# Editing a nanobody against ribosomal protein uS17

Target, small ribosomal subunit protein uS17: MSVRDIGIDVTKPAGTCSDAKCPFHGTLPVRGRVFKGEVISSLAAKSATVRWEFAQFVTKYERYARRNTKVVAYSPSCIGAKKGDIVRVAECRPLSKTKRFVVIEKVTAGEKK

Starting nanobody, numbered sequentially along its chain: QVQLQESGGGLVQPGGSLRLSCAASGDNIRLNNVGWYRQAPGHQRELVAVKMSYGKAYYTESVKGRFTISRDNARKMVYLQMNSLKPEDTAVYYCNADIIIYYDDDYDIYEYWGQGTQVTVSS

This is the structural model for those sequences.
Amino acid sequence: MSVRDIGIDVTKPAGTCSDAKCPFHGTLPVRGRVFKGEVISSLAAKSATVRWEFAQFVTKYERYARRNTKVVAYSPSCIGAKKGDIVRVAECRPLSKTKRFVVIEKVTAGEKK
Amino acid sequence: QVQLQESGGGLVQPGGSLRLSCAASGDNIRLNNVGWYRQAPGHQRELVAVKMSYGKAYYTESVKGRFTISRDNARKMVYLQMNSLKPEDTAVYYCNADIIIYYDDDYDIYEYWGQGTQVTVSS
């Protein structure tokens, strides 16, 4: 099964799937922001909640504060993202009210200190 | 405007060591998640190491115990200490980072890649 070129340098998934919303085996285009995050939930079918943390400058206090942001991403079965995995997510067209990202790569499985 | 630039690659004998550096440049930026990837001719780019903003580091199995990713947030530097190098480690090494760009009351996050630095371990 051929894997689509999604226009982003990624490690292509080893598995296959027939999902139309898969950016590699289906037709979902990806564009916009790409970033890495940790999967904190994968209970819903073909969905993963991905968390990332960043520093935001707070003008009122003239210092940086840590922020925690969560996005809901479509999770293709061929990648198989699970809780604890580090993944790259890419922006895509809205798939639902809250789902505007898709997992494009499993960077590493599980956690390490 | 924002750039990542690797340095420290070169030719080394098996068993030797190298330290790769990656400098981020740009106004009003901060490093978030950082990492190193590598690509040998004819192969896909593969993860070497990633260090998340909250401090956890992850390594591909073939480099565990030999390579160490580290960072200096104030200087916007990412490092890869490579010990006990093997011919199989020969590749172009790419710095990768999620970089936060700050504006007045707002921010953006983008993924950046360096241009790569060659590491060659002679057999």

All structures and binding outcomes here were predicted by computer, not measured.

## CDR2 and CDR3 along the target's strands

Round 1 tried M52L+Y54D+Y107D. M52 lay against target G37 and I86, Y54 hydrogen-bonded to target E38, and Y107 rested on target F54. Predicted affinity fell, and no reliable pose emerged. An aspartate may have been repelled by target E38.

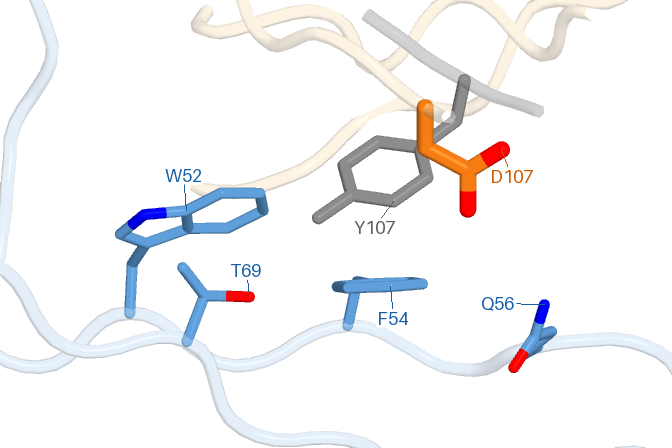
Y107D near target W52, F54, Q56 and T69, with the old side chain gray, the new one orange and the target blue. The close-ups each come from a single predicted structure, whose polar contacts are dashed; the description keeps to bonds found in a majority of the models.

In round 2, V50P+S53N replaced a valine touching target K36 and V107 and a serine bonded to the target's E53 backbone. Predicted affinity fell sharply, leaving the pose uncertain. Proline, lacking a backbone NH, may have distorted the binder's strand.

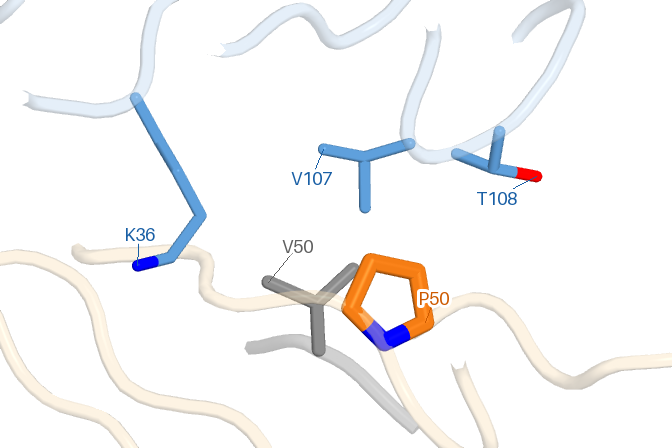
V50P, laid onto the earlier pose, beside target K36, V107 and T108.

Round 3 made D98Q+I100E. D98 touched target F35 and held target K36 by a salt bridge and a backbone hydrogen bond, while I100 met target F54. The pair was expected to hurt badly, and gave no dependable pose. Glutamine cannot form a salt bridge, and glutamate suits an aromatic surface poorly.

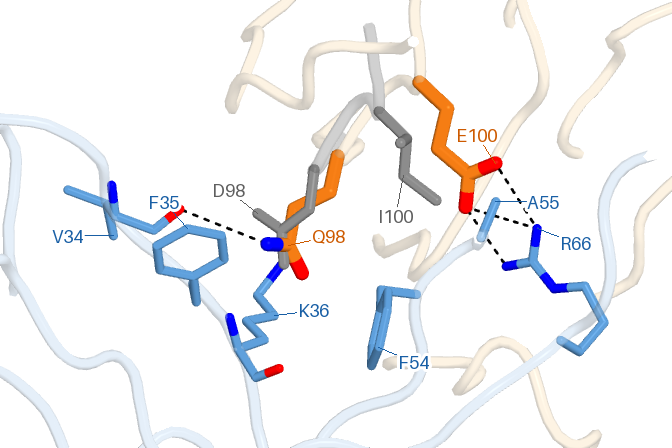
D98Q+I100E near target F35, K36 and F54.

Round 4 tested Y58Q+Y102W+D106Y. Y58 lay on target I86 and T108, Y102 contacted target A55, Q56 and Y64, and D106 had no steady partner. Predicted affinity rose, making this the running best. Q58 hydrogen-bonded to target T108, W102 met target F54 and Q56, and Y106 remained free. Binder Y54 also shifted from target E38 onto E53, F54 and R66. Either the new bond or the new packing could explain the gain.

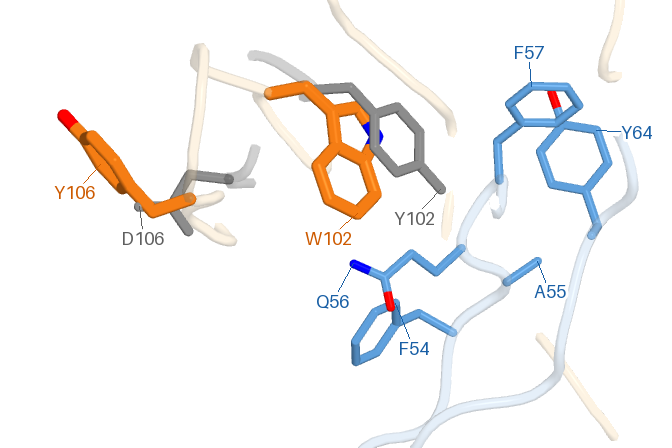
Y102W+D106Y near target F54, Q56 and Y64.

Round 5 brought S53R+Y107Q. S53 now only grazed target E53 and F54, while Y107 touched target W52 and F54 and bonded to T69. The edits were expected to help and were carried forward. R53 only brushed the target, Q107 kept just target F54, and binder N32 gained contact with that ring. These contacts did not clearly explain the rise, though arginine may complement the charge of target E53.

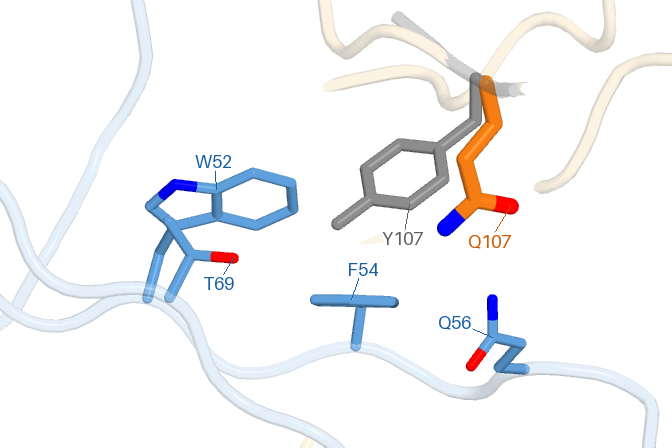
Y107Q near target W52, F54 and T69.

## The aromatic patch and its edges

Round 6 combined I100L+Y103G+I109V. I100 touched target F54, I109 touched target F35 and W52, and Y103 had no lasting contact. Predicted affinity held level, so the running best stayed. L100 also reached target W52 and V109 kept both partners, suggesting tolerance for similar aliphatic side chains.

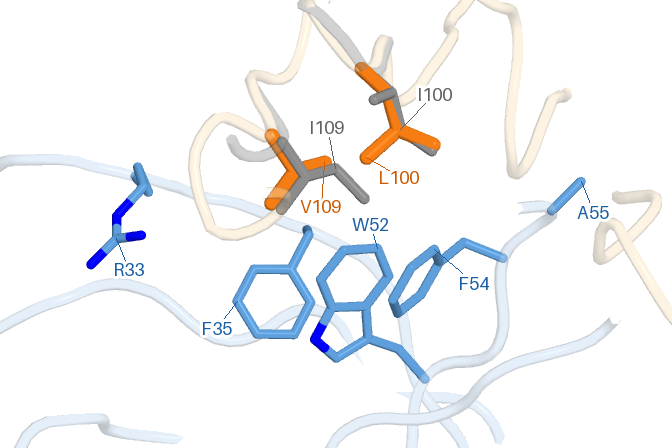
I100L and I109V beside target F35, W52 and F54.

In round 7, R53S+Y54D+Q107D altered an arginine skimming target E53 and A55, a tyrosine on target E53, F54 and R66, and a glutamine on target F54. A steep fall in predicted affinity followed, with no trustworthy pose. Losing a ring and adding negative charge near target E53 may both have cost.

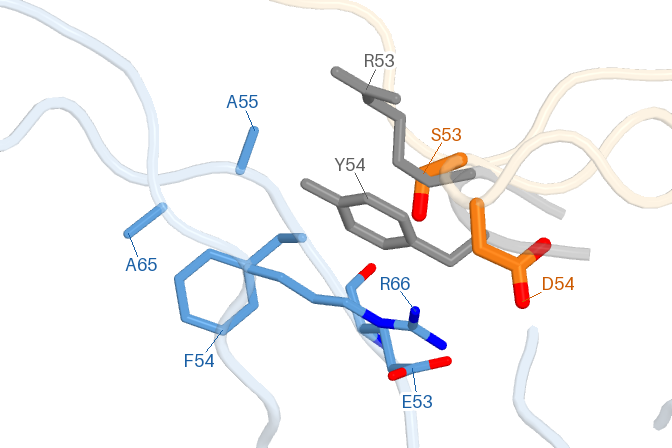
R53S and Y54D, laid onto the earlier pose, near target E53, F54 and R66.

Round 8 tried I100L+I109V alone, at the residues facing target F54, F35 and W52. Predicted affinity was about unchanged, and neither edit was kept. Both packed as in round 6, and binder D108 gained contact with target R33. The comparison suggested that Y103G had mattered little.

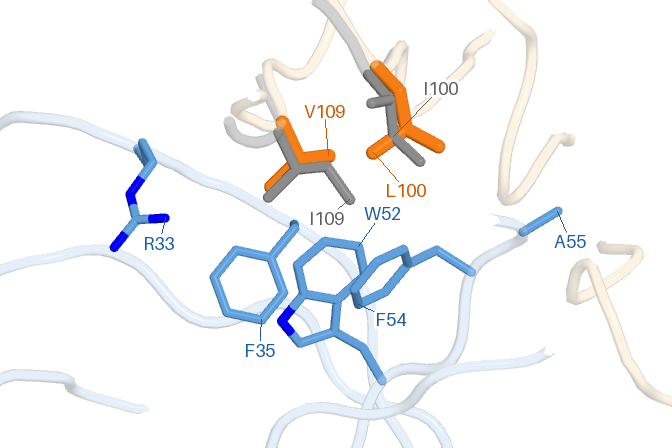
I100L+I109V near target R33, F35, W52 and F54.

Round 9 made M52F+Y54R+A97S. M52 fitted against target K36, G37 and I86, Y54 against target E53, F54 and R66, and A97 had no steady partner. Predicted affinity dropped heavily, and the pose was unresolved. Rigid phenylalanine may not fit where methionine bends, and arginine could repel target R66.

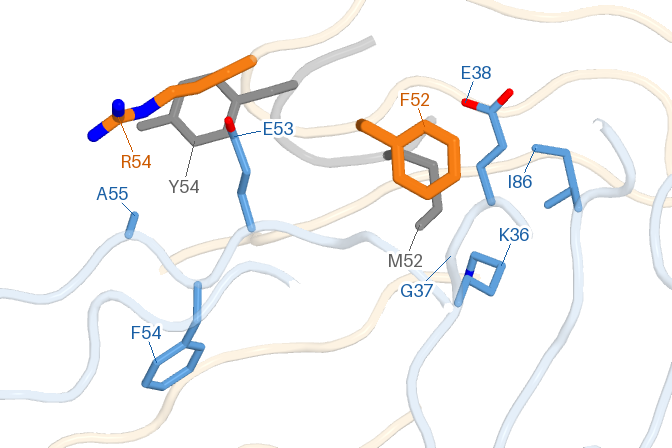
M52F and Y54R near target G37, E53, F54 and I86.

## Polar contacts around target K36 and E53

Round 10 tested N32D+R53Y+N96S. N32, in CDR1, bonded to the target's E53 backbone and touched F54, R53 grazed target E53 and A55, and N96 bonded to target K36. The set was expected to hurt greatly and yielded no credible pose. Aspartate lacks asparagine's hydrogen-bond donor, and serine may be too short to reach the lysine.

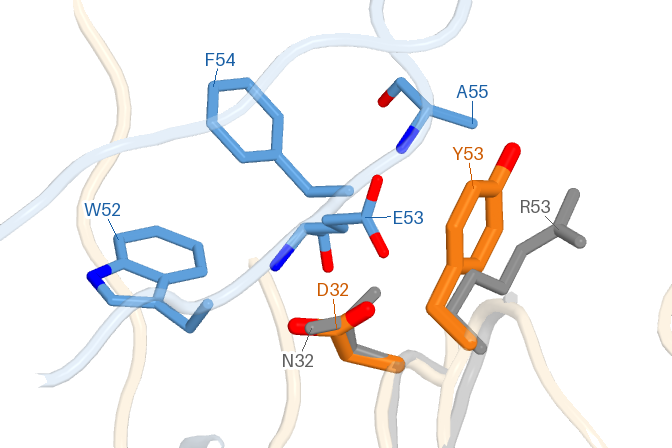
N32D and R53Y, laid onto the earlier pose, near target E53, F54 and A55.

In round 11, N32Y+D98Q changed the residues bonded to target E53 and K36, respectively. Predicted affinity plunged, with no settled pose. Both compact polar anchors were probably disrupted.

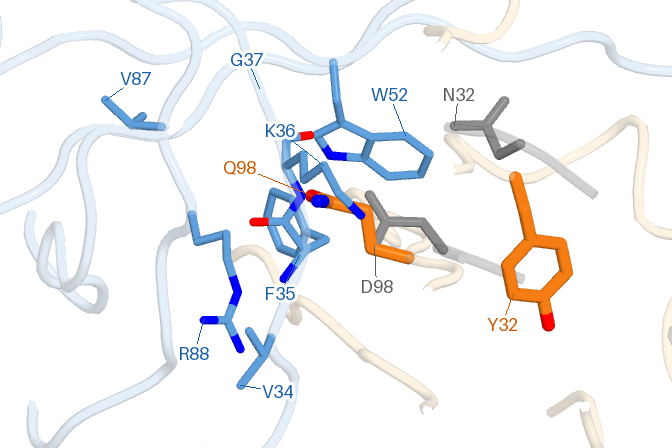
N32Y+D98Q, laid onto the earlier pose, near target F35, K36 and W52.

Round 12 applied R53S+Q58Y+Q107D, where R53 brushed target E53 and A55, Q58 bonded to target T108, and Q107 touched target F54. Predicted affinity fell a long way. Y58 returned to target I86 and T108 without the hydrogen bond, and D107 still met target F54, but binder N32 and Y54 lost that ring. The lost bond, weaker packing or added negative charge could each have contributed.

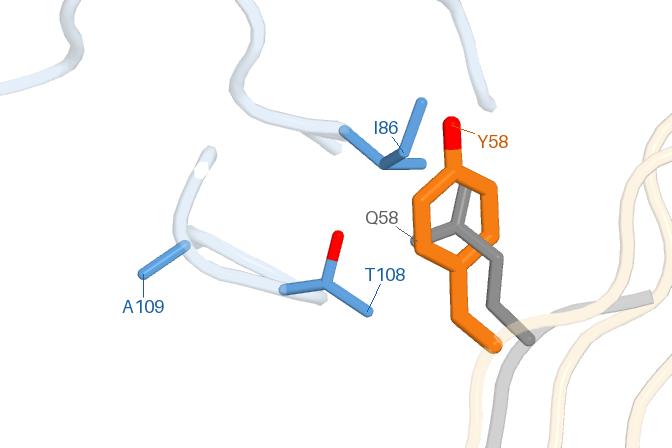
Q58Y beside target I86, T108 and A109.

## CDR3 from base to tip

Round 13 introduced A97M+D108Y+E111K. A97 lacked a steady contact, D108 formed a salt bridge with target R33, and E111 paired with the target's V34 backbone and R88 side chain. The expected harm was large, and no pose was reliable. Removing both acids from a basic surface was a likely cause.

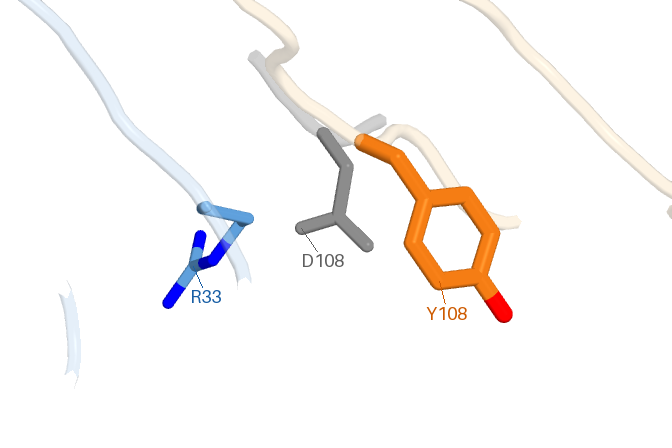
D108Y, laid onto the earlier pose, beside target R33.

Round 14 tried N96G+I100G+I109V, at residues contacting target K36, F54 and the F35/W52 pair, respectively. Predicted affinity fell steeply, without a convincing pose. Since I109V had been tolerated, the glycines probably did the damage, removing contacts and loosening the loop.

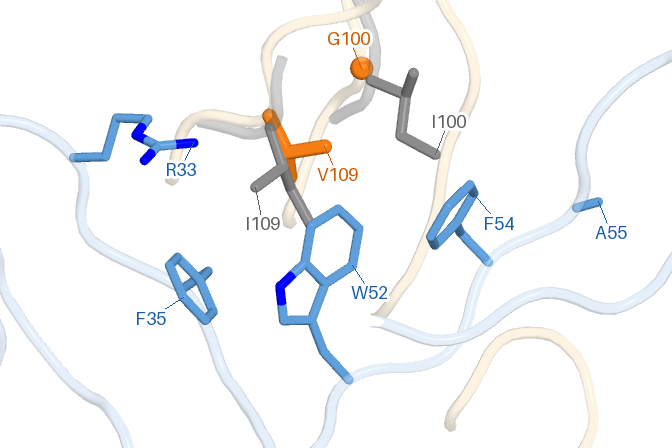
I100G and I109V, laid onto the earlier pose, near target F35, W52 and F54.

In round 15, N32L+D98A+D108E replaced the partners of target E53, K36 and R33. This was expected to hurt severely, and the pose became uncertain. Glutamate preserved a charge, but leucine and alanine could not supply the old side-chain hydrogen bonds.

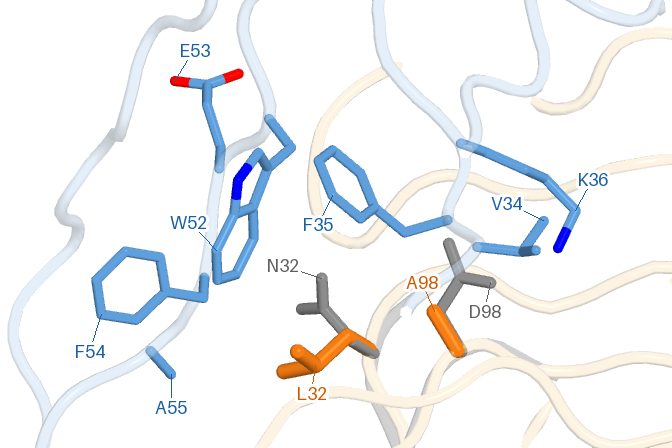
N32L and D98A, laid onto the earlier pose, near target K36, W52 and E53.

Round 16 made W102K+Y103G+I109V. Neither W102 nor Y103 held a steady contact by then, and I109 lay on target F35 and W52. Predicted affinity rose, giving a new running best. K102 and G103 stayed free, V109 kept its partners, and binder N32 and I100 moved from target F54 to W52, with N32 adding a hydrogen bond. Given round 6, W102K may have contributed, perhaps by letting the loop settle differently.

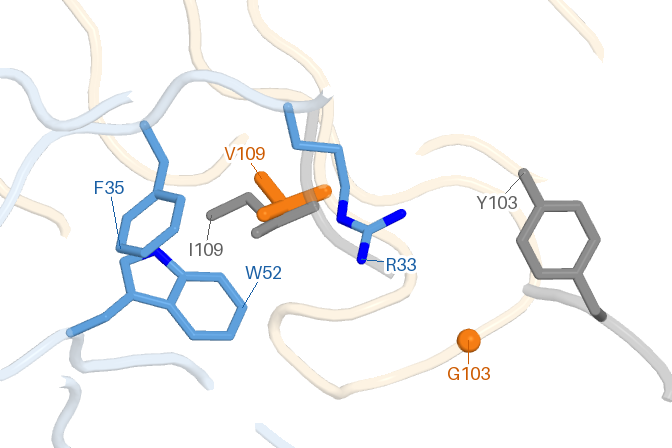
I109V and Y103G with target R33, F35 and W52.

## Contacts with target R33–K36 and W52

Round 17 tested D98S+Y110H. D98 held target F35 and K36, and Y110 leaned on target R33. Predicted affinity fell. Neither replacement kept a steady contact, and binder N32 lost target W52 while N33 lost its packing on target K36. The smaller side chains apparently weakened neighbouring contacts too.

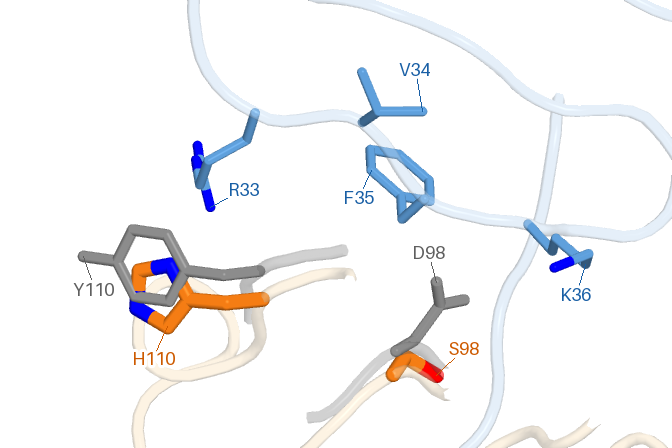
D98S+Y110H near target R33, F35 and K36.

Round 18 paired N32Y+D98S, changing the asparagine bonded to target W52 and E53 and the aspartate bridging to target K36. The fall in predicted affinity was large, and no firm pose remained. D98S had retained a pose in round 17, so the bulky tyrosine probably added harm.

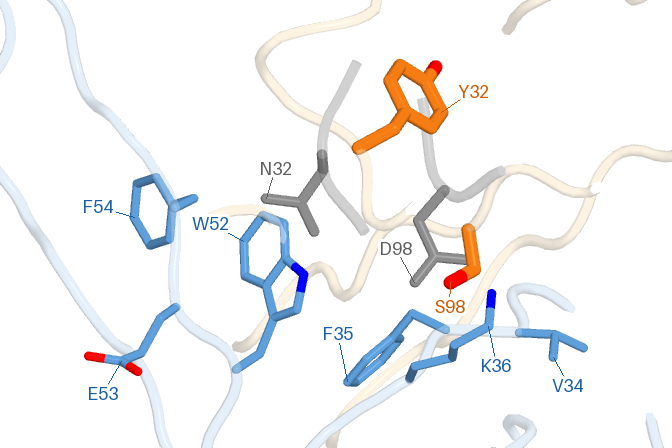
N32Y+D98S, laid onto the earlier pose, near target K36, W52 and E53.

Round 19 made R53S+V109I. R53 lightly touched target E53, F54 and A55, and V109 sat on target F35 and W52. The pair was expected to hurt. S53 bonded to the target's E53 backbone and I109 packed as valine had, but binder Y37 and D104 lost hydrogen bonds to target E105 and Q56. With isoleucine and valine similar earlier, losing the arginine seemed the likelier cause.

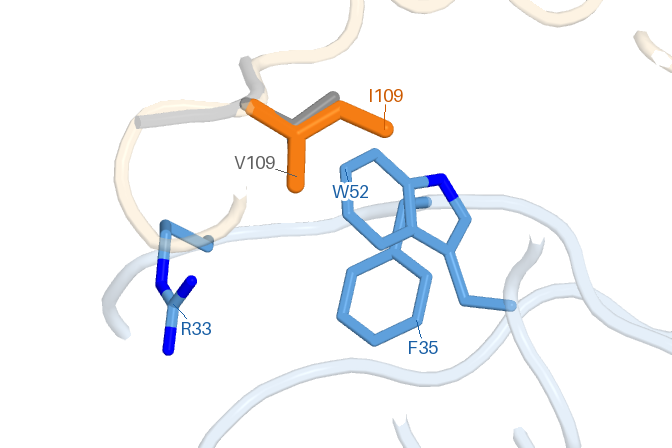
V109I beside target R33, F35 and W52.

## What the target wants from a binder

The best design came from round 16 and had far higher predicted affinity than the start. It carried S53R+Y58Q+Y102K+Y103G+D106Y+Y107Q+I109V.

Final sequence: QVQLQESGGGLVQPGGSLRLSCAASGDNIRLNNVGWYRQAPGHQRELVAVKMRYGKAQYTESVKGRFTISRDNARKMVYLQMNSLKPEDTAVYYCNADIIIKGDDYQDVYEYWGQGTQVTVSS

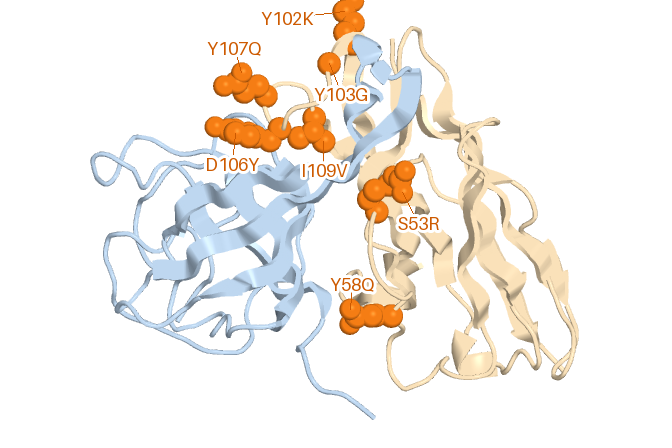
The whole final complex, target pale blue and binder pale orange, with side chains that differ from the start as orange spheres.

The predictions favored a polar network around target K36, built from binder D98, N96 and N33, with N32 bonding to target W52 and E53. Every variant changing D98, N96 or N32 fared worse, though always alongside other edits.

The target's aromatic patch of F35, W52 and F54 suited aliphatic side chains at binder 100 and 109 and tyrosines at 54 and 106. Y106 ultimately reached target F35, W52, T69 and F101. Binder V50 and M52 covered target K36, with M52 also on G37 and I86, and Q58 bonded to target T108.

At the edges, the favored designs kept binder E111 opposite target R88, Y110 on target R33, and framework R45 paired with target D9. Arginine was preferred at binder 53 despite little direct contact, while 102 and 103 accepted lysine and glycine.

The predictions argued against acids at binder 54, 100 and 107, proline at 50, glycines at 96 and 100, bulky replacements at 32, and loss of the negative charges at 98 and 111.